Researcher: The target is a putative TetR-family transcriptional regulator from Paenibacillaceae.

Its sequence is: MTLKSRELMIEGAVKLLGQRGVHAASFTEIMKATGAPRGSIYHHFPEGKDQLVKEAVELAGKRAISFLNTLEGQPAEIVAEKFISLWRMLLSHSNFEMGCSVLAVTVESDSSDLLEQAAAVFQQWSDHLTALLNAGGLDLAKAKGLANVIIASCEGAVAISRAQKSFDTFDMVAEQLLIMIKSVSNPHQETK

The starting nanobody is: QVQLVESGGGLVQAGGSLRLSCVVSGSISDLALMGWYRQAPGKQRELVAAIIDESNINYVDSVKGRFTISKDNAKKTVYLQMNSLKPEDTADYFCNLQGLLFGGEEVWGQGTQVTVSS

Structure prediction before any mutation:
Amino acid sequence: MTLKSRELMIEGAVKLLGQRGVHAASFTEIMKATGAPRGSIYHHFPEGKDQLVKEAVELAGKRAISFLNTLEGQPAEIVAEKFISLWRMLLSHSNFEMGCSVLAVTVESDSSDLLEQAAAVFQQWSDHLTALLNAGGLDLAKAKGLANVIIASCEGAVAISRAQKSFDTFDMVAEQLLIMIKSVSNPHQETK
Amino acid sequence: QVQLVESGGGLVQAGGSLRLSCVVSGSISDLALMGWYRQAPGKQRELVAAIIDESNINYVDSVKGRFTISKDNAKKTVYLQMNSLKPEDTADYFCNLQGLLFGGEEVWGQGTQVTVSS
């Protein structure tokens, strides 16, 4: 068994978490999705499902950071626009069948370890987006506030839009977020 | 397993053009972020351009207006068209692929050398 096999199981868990939630991300469902034999799963994840789910949350978190890294040096408005578009792509690519895997853990799990991992991911997203918005022209305090508003709003917009199977709500939320960042960047052009 | 193979590098005079190609082998099971990076001797590797699709493209400021990244999904190939080349563009150029939504290993190509003579 190789590192490729272990990574495929983690990728399968990220997908299952986003599609069906924490309770559906079992070893049985991972074996069905990946073709991995049962012995291989227990070999790679001897602490069980929670270990697999924790590592899946970590991986999903790192993917958003990797995308944000490509936006370094951009104006704050462009950073926000591109970050919001990533969330829209989650819905469009999955035909509304995927939510955020990190949010799934946050909402559904009563494991303190899983909740701590989800909290760490949200903090990493907040810190990184704050840094990009600040470098893109916003003062630090406004960048931090907006980063958290954008993350929370995108999470909610994805969840609602998944249920509605429509971009209508997502696009309305995205429009308001972009208005908000323009207002903060240029106070003389504030809108409500 | 996913592998990336770059081609199209070489020696070119300042003001000239080159087109780099990055062919993806293997199956891509996730929405992918693909990019071109470069590393000049003694310097750190830096992003040049990144693409997810036609609506999600980013360039480093020093190449905007001169370089164009594009993608041919049928050929599983990412291109970097480099126009108006400058000696400062001399570097090893590397293709990169990362999964965006579900994960996946970051994959690097072996690189292709671009040398721009004055």

What is the site like?

Modeller: It is mostly helical, with hydrophobic side chains set among charged and polar ones. The structures and binding effects are all model predictions, so experiments might show something different. Residues are numbered sequentially along each chain, without an antibody scheme.

Researcher: What do Q98S and L100P in CDR3 do?

Modeller: Predicted binding is greatly reduced. Binder Gln98 hydrogen-bonds to target Arg63 and Ser66, while Leu100 rests against target Phe67. The mutant has no reliable pose. Serine's shorter reach or proline's backbone constraint could be responsible. The starting nanobody remains the working design.

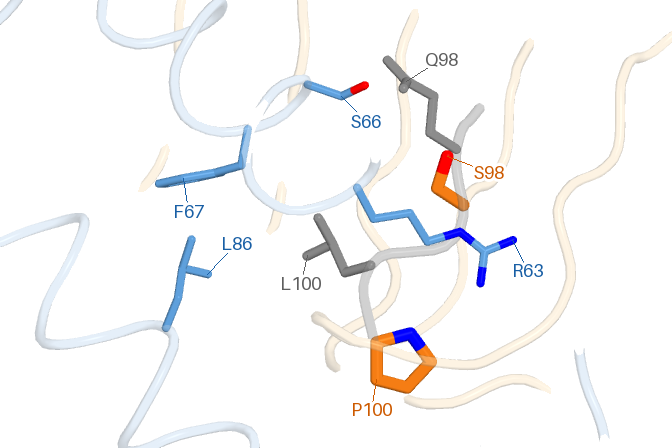
Q98S and L100P are shown with old side chains gray, new ones orange, and target Arg63, Ser66 and Phe67 blue. These views use one predicted model apiece and draw its polar contacts as dashes; the text goes by what most predictions agree on, which may be fewer bonds.

Researcher: And L101I with G103A, in the same loop?

Modeller: That pair is predicted to be very harmful, and is dropped. Binder Leu101 lies against target Leu90 and His93, while Gly103 only grazes target Glu11, Leu59 and Arg63. The mutant cannot be placed confidently. Isoleucine branches closer to the backbone and may fit less well, but neither change is isolated.

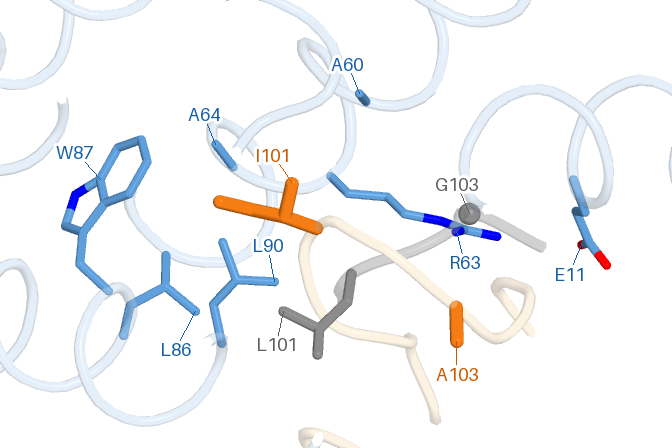
L101I and G103A are shown with target Glu11, Arg63 and Leu90.

Researcher: What about S55L in CDR2?

Modeller: Predicted binding is sharply reduced, so serine stays. Binder Ser55 scarcely reaches target Lys82, and the mutant's placement is uncertain. So slight a contact does not explain the loss.

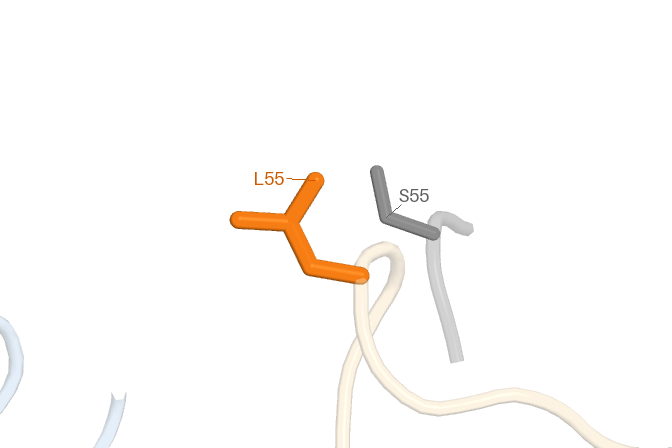
S55L is shown with no target residue close enough to draw.

Researcher: How does L33Q in CDR1 fare with Q98A in CDR3?

Modeller: Together they are predicted to be very harmful, and neither is kept. Binder Leu33 meets target Thr70, and Gln98 bonds to target Arg63 and Ser66. No dependable pose emerges. Making one contact polar while shortening the other side chain may leave this helix poorly covered.

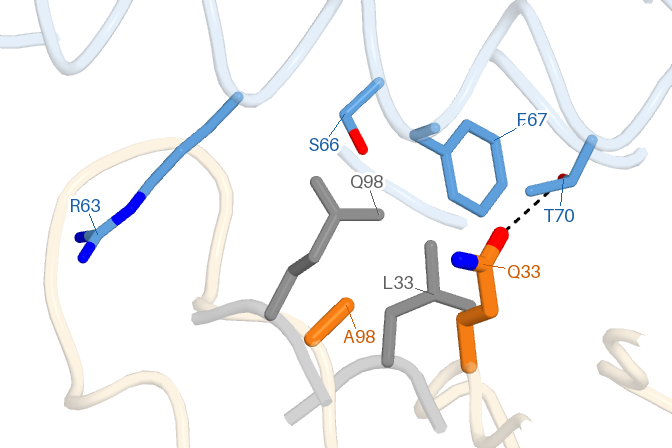
L33Q and Q98A appear beside target Arg63, Ser66 and Thr70.

Researcher: What happens with I52T in CDR2 and E105K in CDR3?

Modeller: Predicted binding is reduced, so the working design stands. Binder Glu105 sits near the like-charged target Glu7, and lysine turns that into a salt bridge. However, binder Ile52 packs against target Phe67 and Met89, which the smaller, more polar threonine hardly reaches. The lost hydrophobic packing plausibly outweighs the new charge pair.

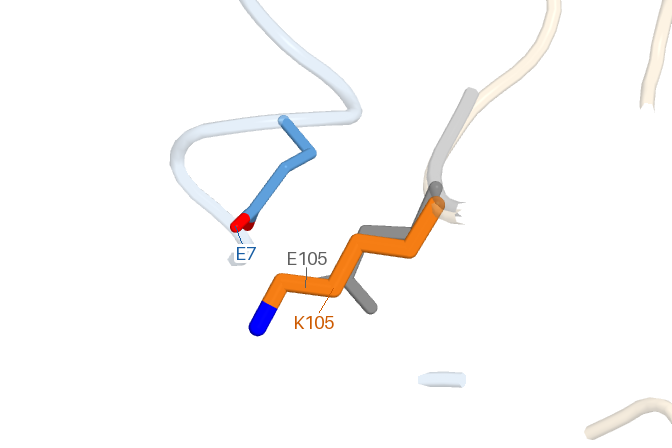
E105K is shown with target Glu7.

Researcher: And G99N with G103V in CDR3?

Modeller: Predicted binding is greatly reduced, and both glycines stay. Each lightly touches target Arg63, with binder Gly103 also near target Glu11 and Leu59. The mutant has no trustworthy pose. Asparagine or the branched valine might crowd the loop or restrict its shape.

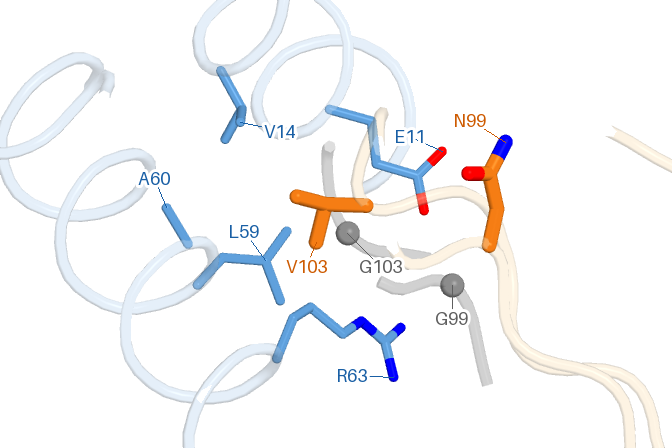
G103V and G99N appear with target Glu11, Leu59 and Arg63.

Researcher: What does N58L do in CDR2?

Modeller: It is predicted to be very harmful, and is discarded. Binder Asn58 just brushes target Thr70 and Leu71. Leucine might seem suited to those neighbours, yet the mutant cannot be reliably positioned. Perhaps this spot needs a side chain that can hydrogen-bond.

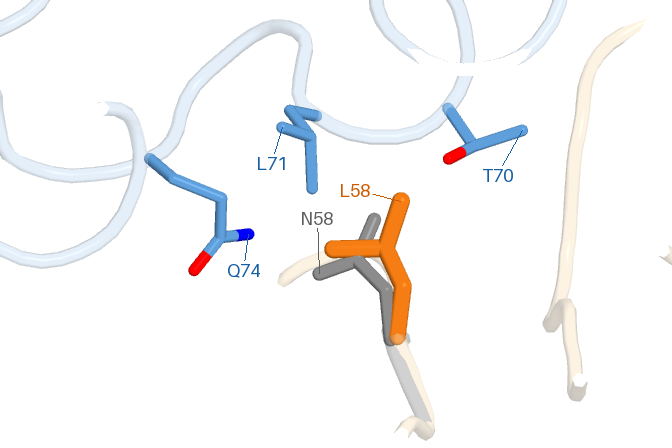
N58L is laid onto the earlier design's pose beside target Thr70, Leu71 and Gln74.

Researcher: What about F102R in CDR3?

Modeller: Predicted binding is strongly reduced, so phenylalanine remains. Binder Phe102 lies against target Val14, Lys15 and Met98, and no convincing pose survives its replacement. Arginine removes the aromatic ring and would bring positive charge near that lysine, both plausible costs.

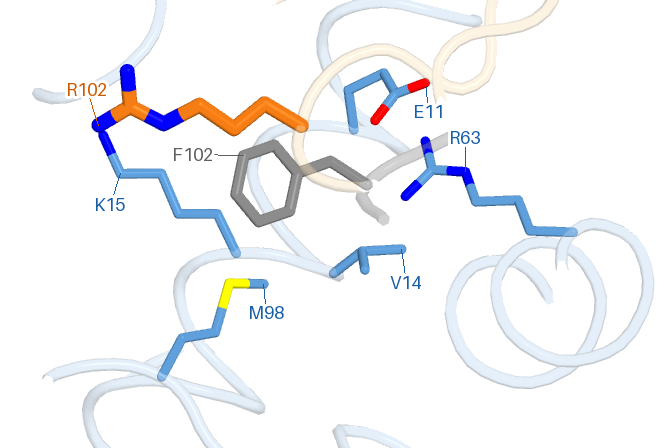
F102R is shown with target Val14, Lys15 and Met98.

Researcher: And N58R in CDR2 with G99E in CDR3?

Modeller: This mutant is predicted to be very harmful to binding, and is set aside. Binder Asn58 has only glancing contact with target Thr70 and Leu71, as Gly99 does with target Arg63. Glutamate could in principle pair with that arginine, but there is no credible pose to support this. Either larger, charged residue may be hard to accommodate.

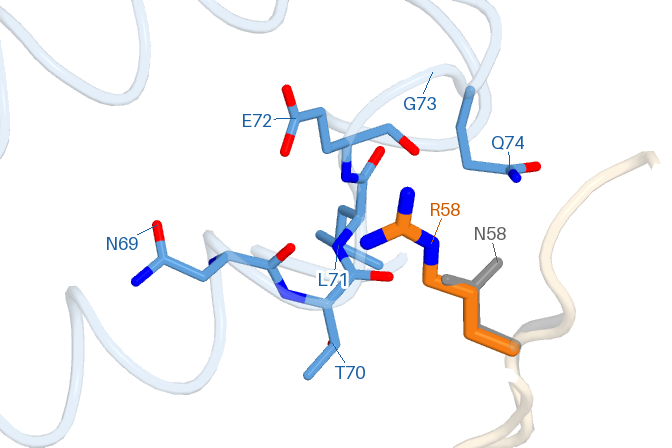
N58R is laid onto the earlier design's pose near target Thr70, Leu71 and Glu72.

Researcher: How about N56M in CDR2 with F102Y in CDR3?

Modeller: Predicted binding is improved, and both changes enter the working design. Binder Asn56 hydrogen-bonds to target Ser85 and touches Met89. Methionine gives up the bond but spreads across target Phe67, Lys82, Ser85 and Met89, where a flexible, nonpolar chain seems well suited. Binder Tyr102 keeps a ring against target Lys15 and Met98, though packing with Val14 goes.

Elsewhere, binder Ser29 gains a backbone hydrogen bond to target His93, and the backbone bond to target Glu11 passes from binder Gly104 to Glu105. Neither change can take the credit alone.

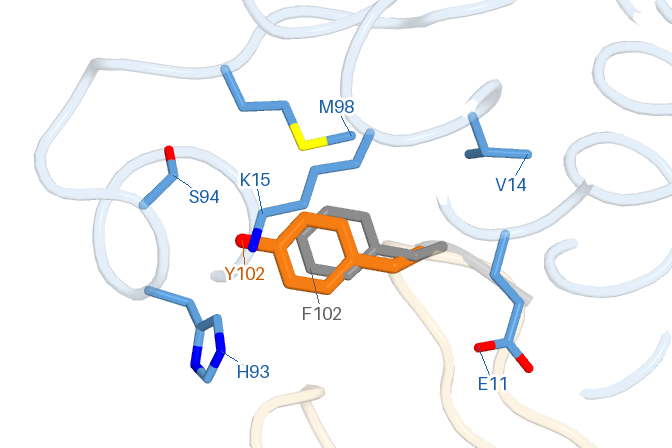
F102Y appears with target Val14, Lys15 and Met98.

Researcher: What do L31Y in CDR1 and G104R in CDR3 do?

Modeller: Predicted binding is greatly reduced, so neither carries forward. Binder Leu31 nestles against target Met89 and His93, and Gly104 makes a backbone hydrogen bond to target Arg63. The mutant's pose is unresolved. Tyrosine may be too bulky, or arginine may distort the loop and repel the target's arginine.

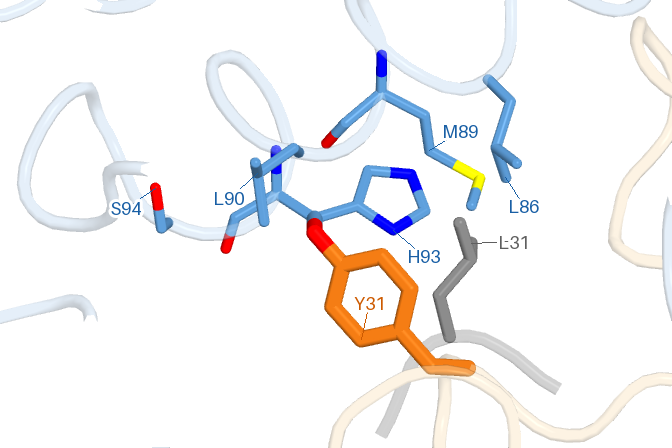
L31Y is shown with target Met89, Leu90 and His93.

Researcher: And Y102R with G103V in CDR3?

Modeller: They are predicted to be very harmful, and are dropped. Binder Tyr102 covers target Lys15 and Met98, while Gly103 now has a backbone bond to target Arg63. The mutant lacks a dependable pose. Both replacements also occur in earlier unfavourable mutants, though only arginine at 102 has been examined alone.

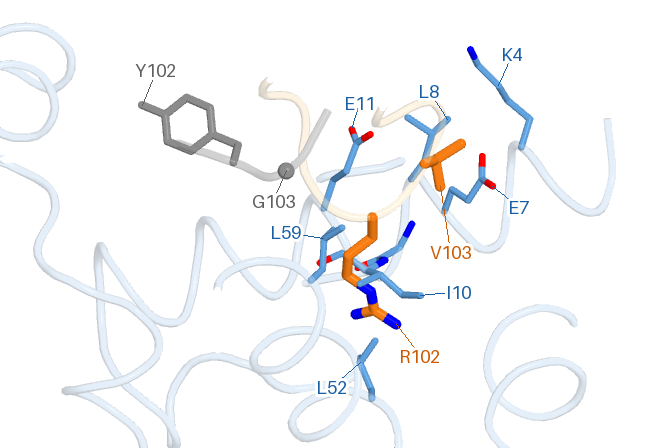
Y102R and G103V are laid onto the earlier design's pose with target Glu7, Glu11 and Leu59.

Researcher: What does N58Q do in CDR2?

Modeller: It is predicted to be helpful, and joins the working design. Binder Asn58 at this stage hydrogen-bonds to target Lys82. Glutamine instead bonds to target Thr70 and packs against Thr70 and Leu71. Given the leucine result, extra reach with a retained amide seems to be what suits this spot.

Binder Leu100 also gains contact with target Arg63, and Leu101 with target Met98. Packing is lost between binder Leu33 and target Thr70, and between binder Glu105 and target Glu7.

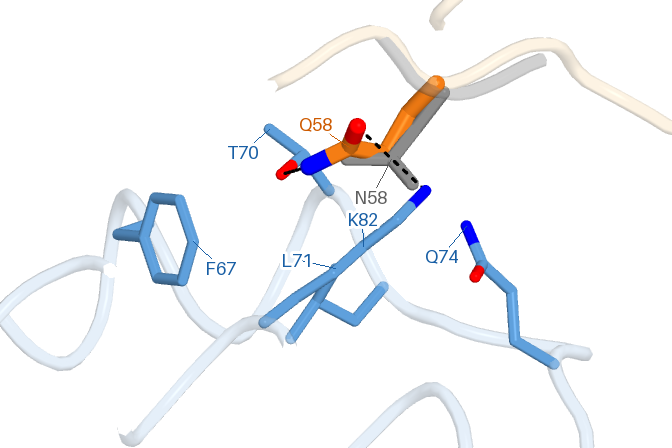
N58Q appears with target Thr70, Leu71 and Lys82.

Researcher: How does L33H in CDR1 fare with Q98T in CDR3?

Modeller: Predicted binding is sharply reduced, and neither is retained. Binder Leu33 now only skims target Ser66, Phe67 and Thr70, while Gln98 still bonds to target Arg63 and Ser66. The mutant cannot be placed with confidence. Threonine may lose those bonds without enough packing in return, or histidine may fit poorly.

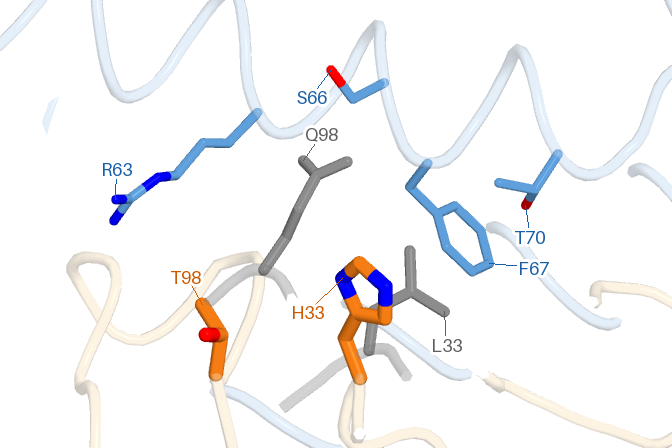
L33H and Q98T are shown with target Arg63, Ser66, Phe67 and Thr70.

Researcher: What about G104Q in CDR3?

Modeller: The change is predicted to be very harmful, so glycine stays. The position keeps its backbone bond to target Arg63, and binder Gly99 gains one. However, binder Gln98 loses its bond to that arginine, Leu100 loses its packing there, and Ser29 loses its bond to target His93. Adding a side chain appears to disturb the surrounding interface even though the local bond survives.

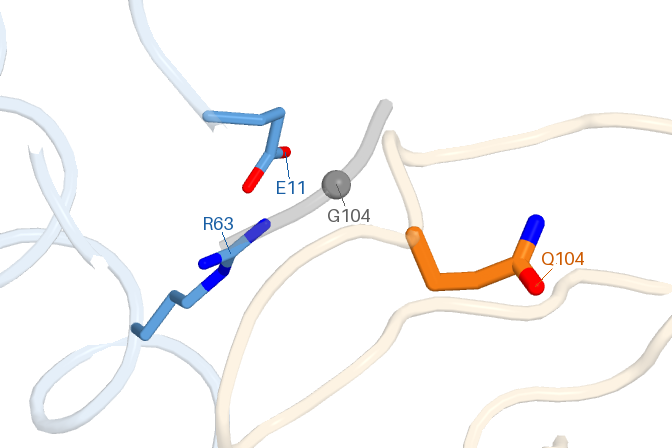
G104Q appears with target Glu11 and Arg63.

Researcher: And Q98I with G103A in CDR3?

Modeller: Predicted binding is improved, and both are kept. Binder Ile98 trades glutamine's bonds to target Arg63 and Ser66 for packing against Arg63, whose long side chain offers nonpolar surface. Binder Ala103 trades glycine's backbone bond to that arginine for contact with target Val14 and Leu59.

Added packing seems to repay the lost bonds, although the contributions cannot be separated. Alanine's acceptance here also casts suspicion on L101I in the earlier pair, with the caveat that the background differs.

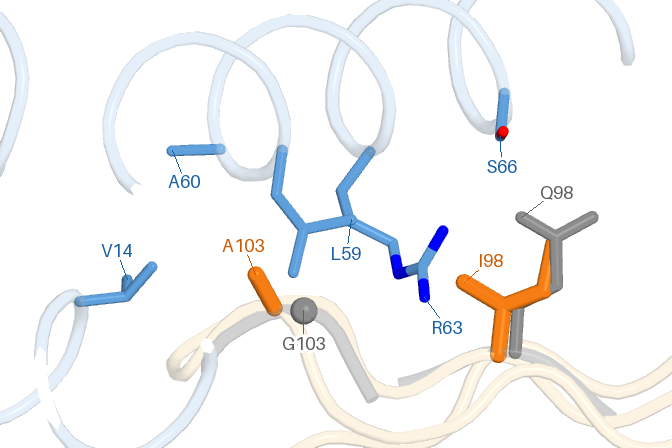
G103A and Q98I are shown with target Val14, Leu59, Arg63 and Ser66.

Researcher: Which design is best overall?

Modeller: The one carrying N56M, N58Q, Q98I, F102Y and G103A. Its predicted binding is greatly improved over the start, and its interface is modelled with confidence.

Its sequence is: QVQLVESGGGLVQAGGSLRLSCVVSGSISDLALMGWYRQAPGKQRELVAAIIDESMIQYVDSVKGRFTISKDNAKKTVYLQMNSLKPEDTADYFCNLIGLLYAGEEVWGQGTQVTVSS

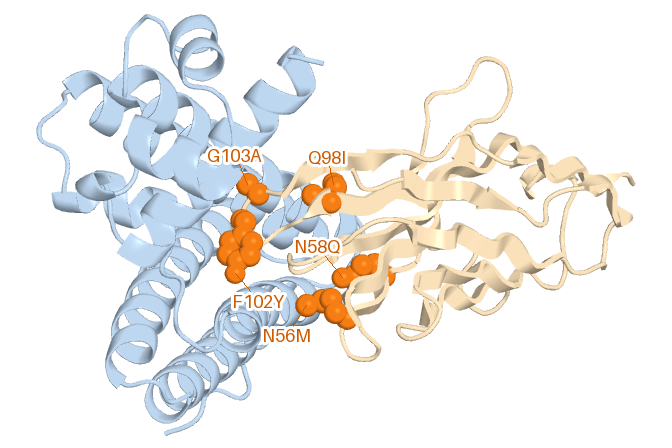
The whole final complex shows the target pale blue, the binder pale orange, and side chains that differ from the start as orange spheres.

Researcher: What does this target want from a binder?

Modeller: The predictions favour broad nonpolar packing. Binder Ile52, Met56 and Leu100 gather around target Phe67, while binder Leu31 and Leu101 cover target Leu90 and His93. Framework Leu47 and CDR2 Ala50 meet target Thr70. In CDR3, the favoured combination is isoleucine at 98 against target Arg63, an aromatic ring at 102 against target Lys15 and Met98, and a small alanine at 103 against target Val14 and Leu59.

Polar contacts complete the modelled interface. Binder Gln58 supplies a long amide, which in this design bonds to target Lys82. Binder Gly99 and Gly104 hold target Arg63 through their backbones, and binder Glu105 forms a salt bridge with target Lys4.

On the binder, the predictions argue against leucine at 55 or 58, arginine at 102 and glutamine at 104. Less certainly, because the evidence comes from paired changes, they disfavour short side chains at 52 and 98, larger ones at 99, and valine at 103.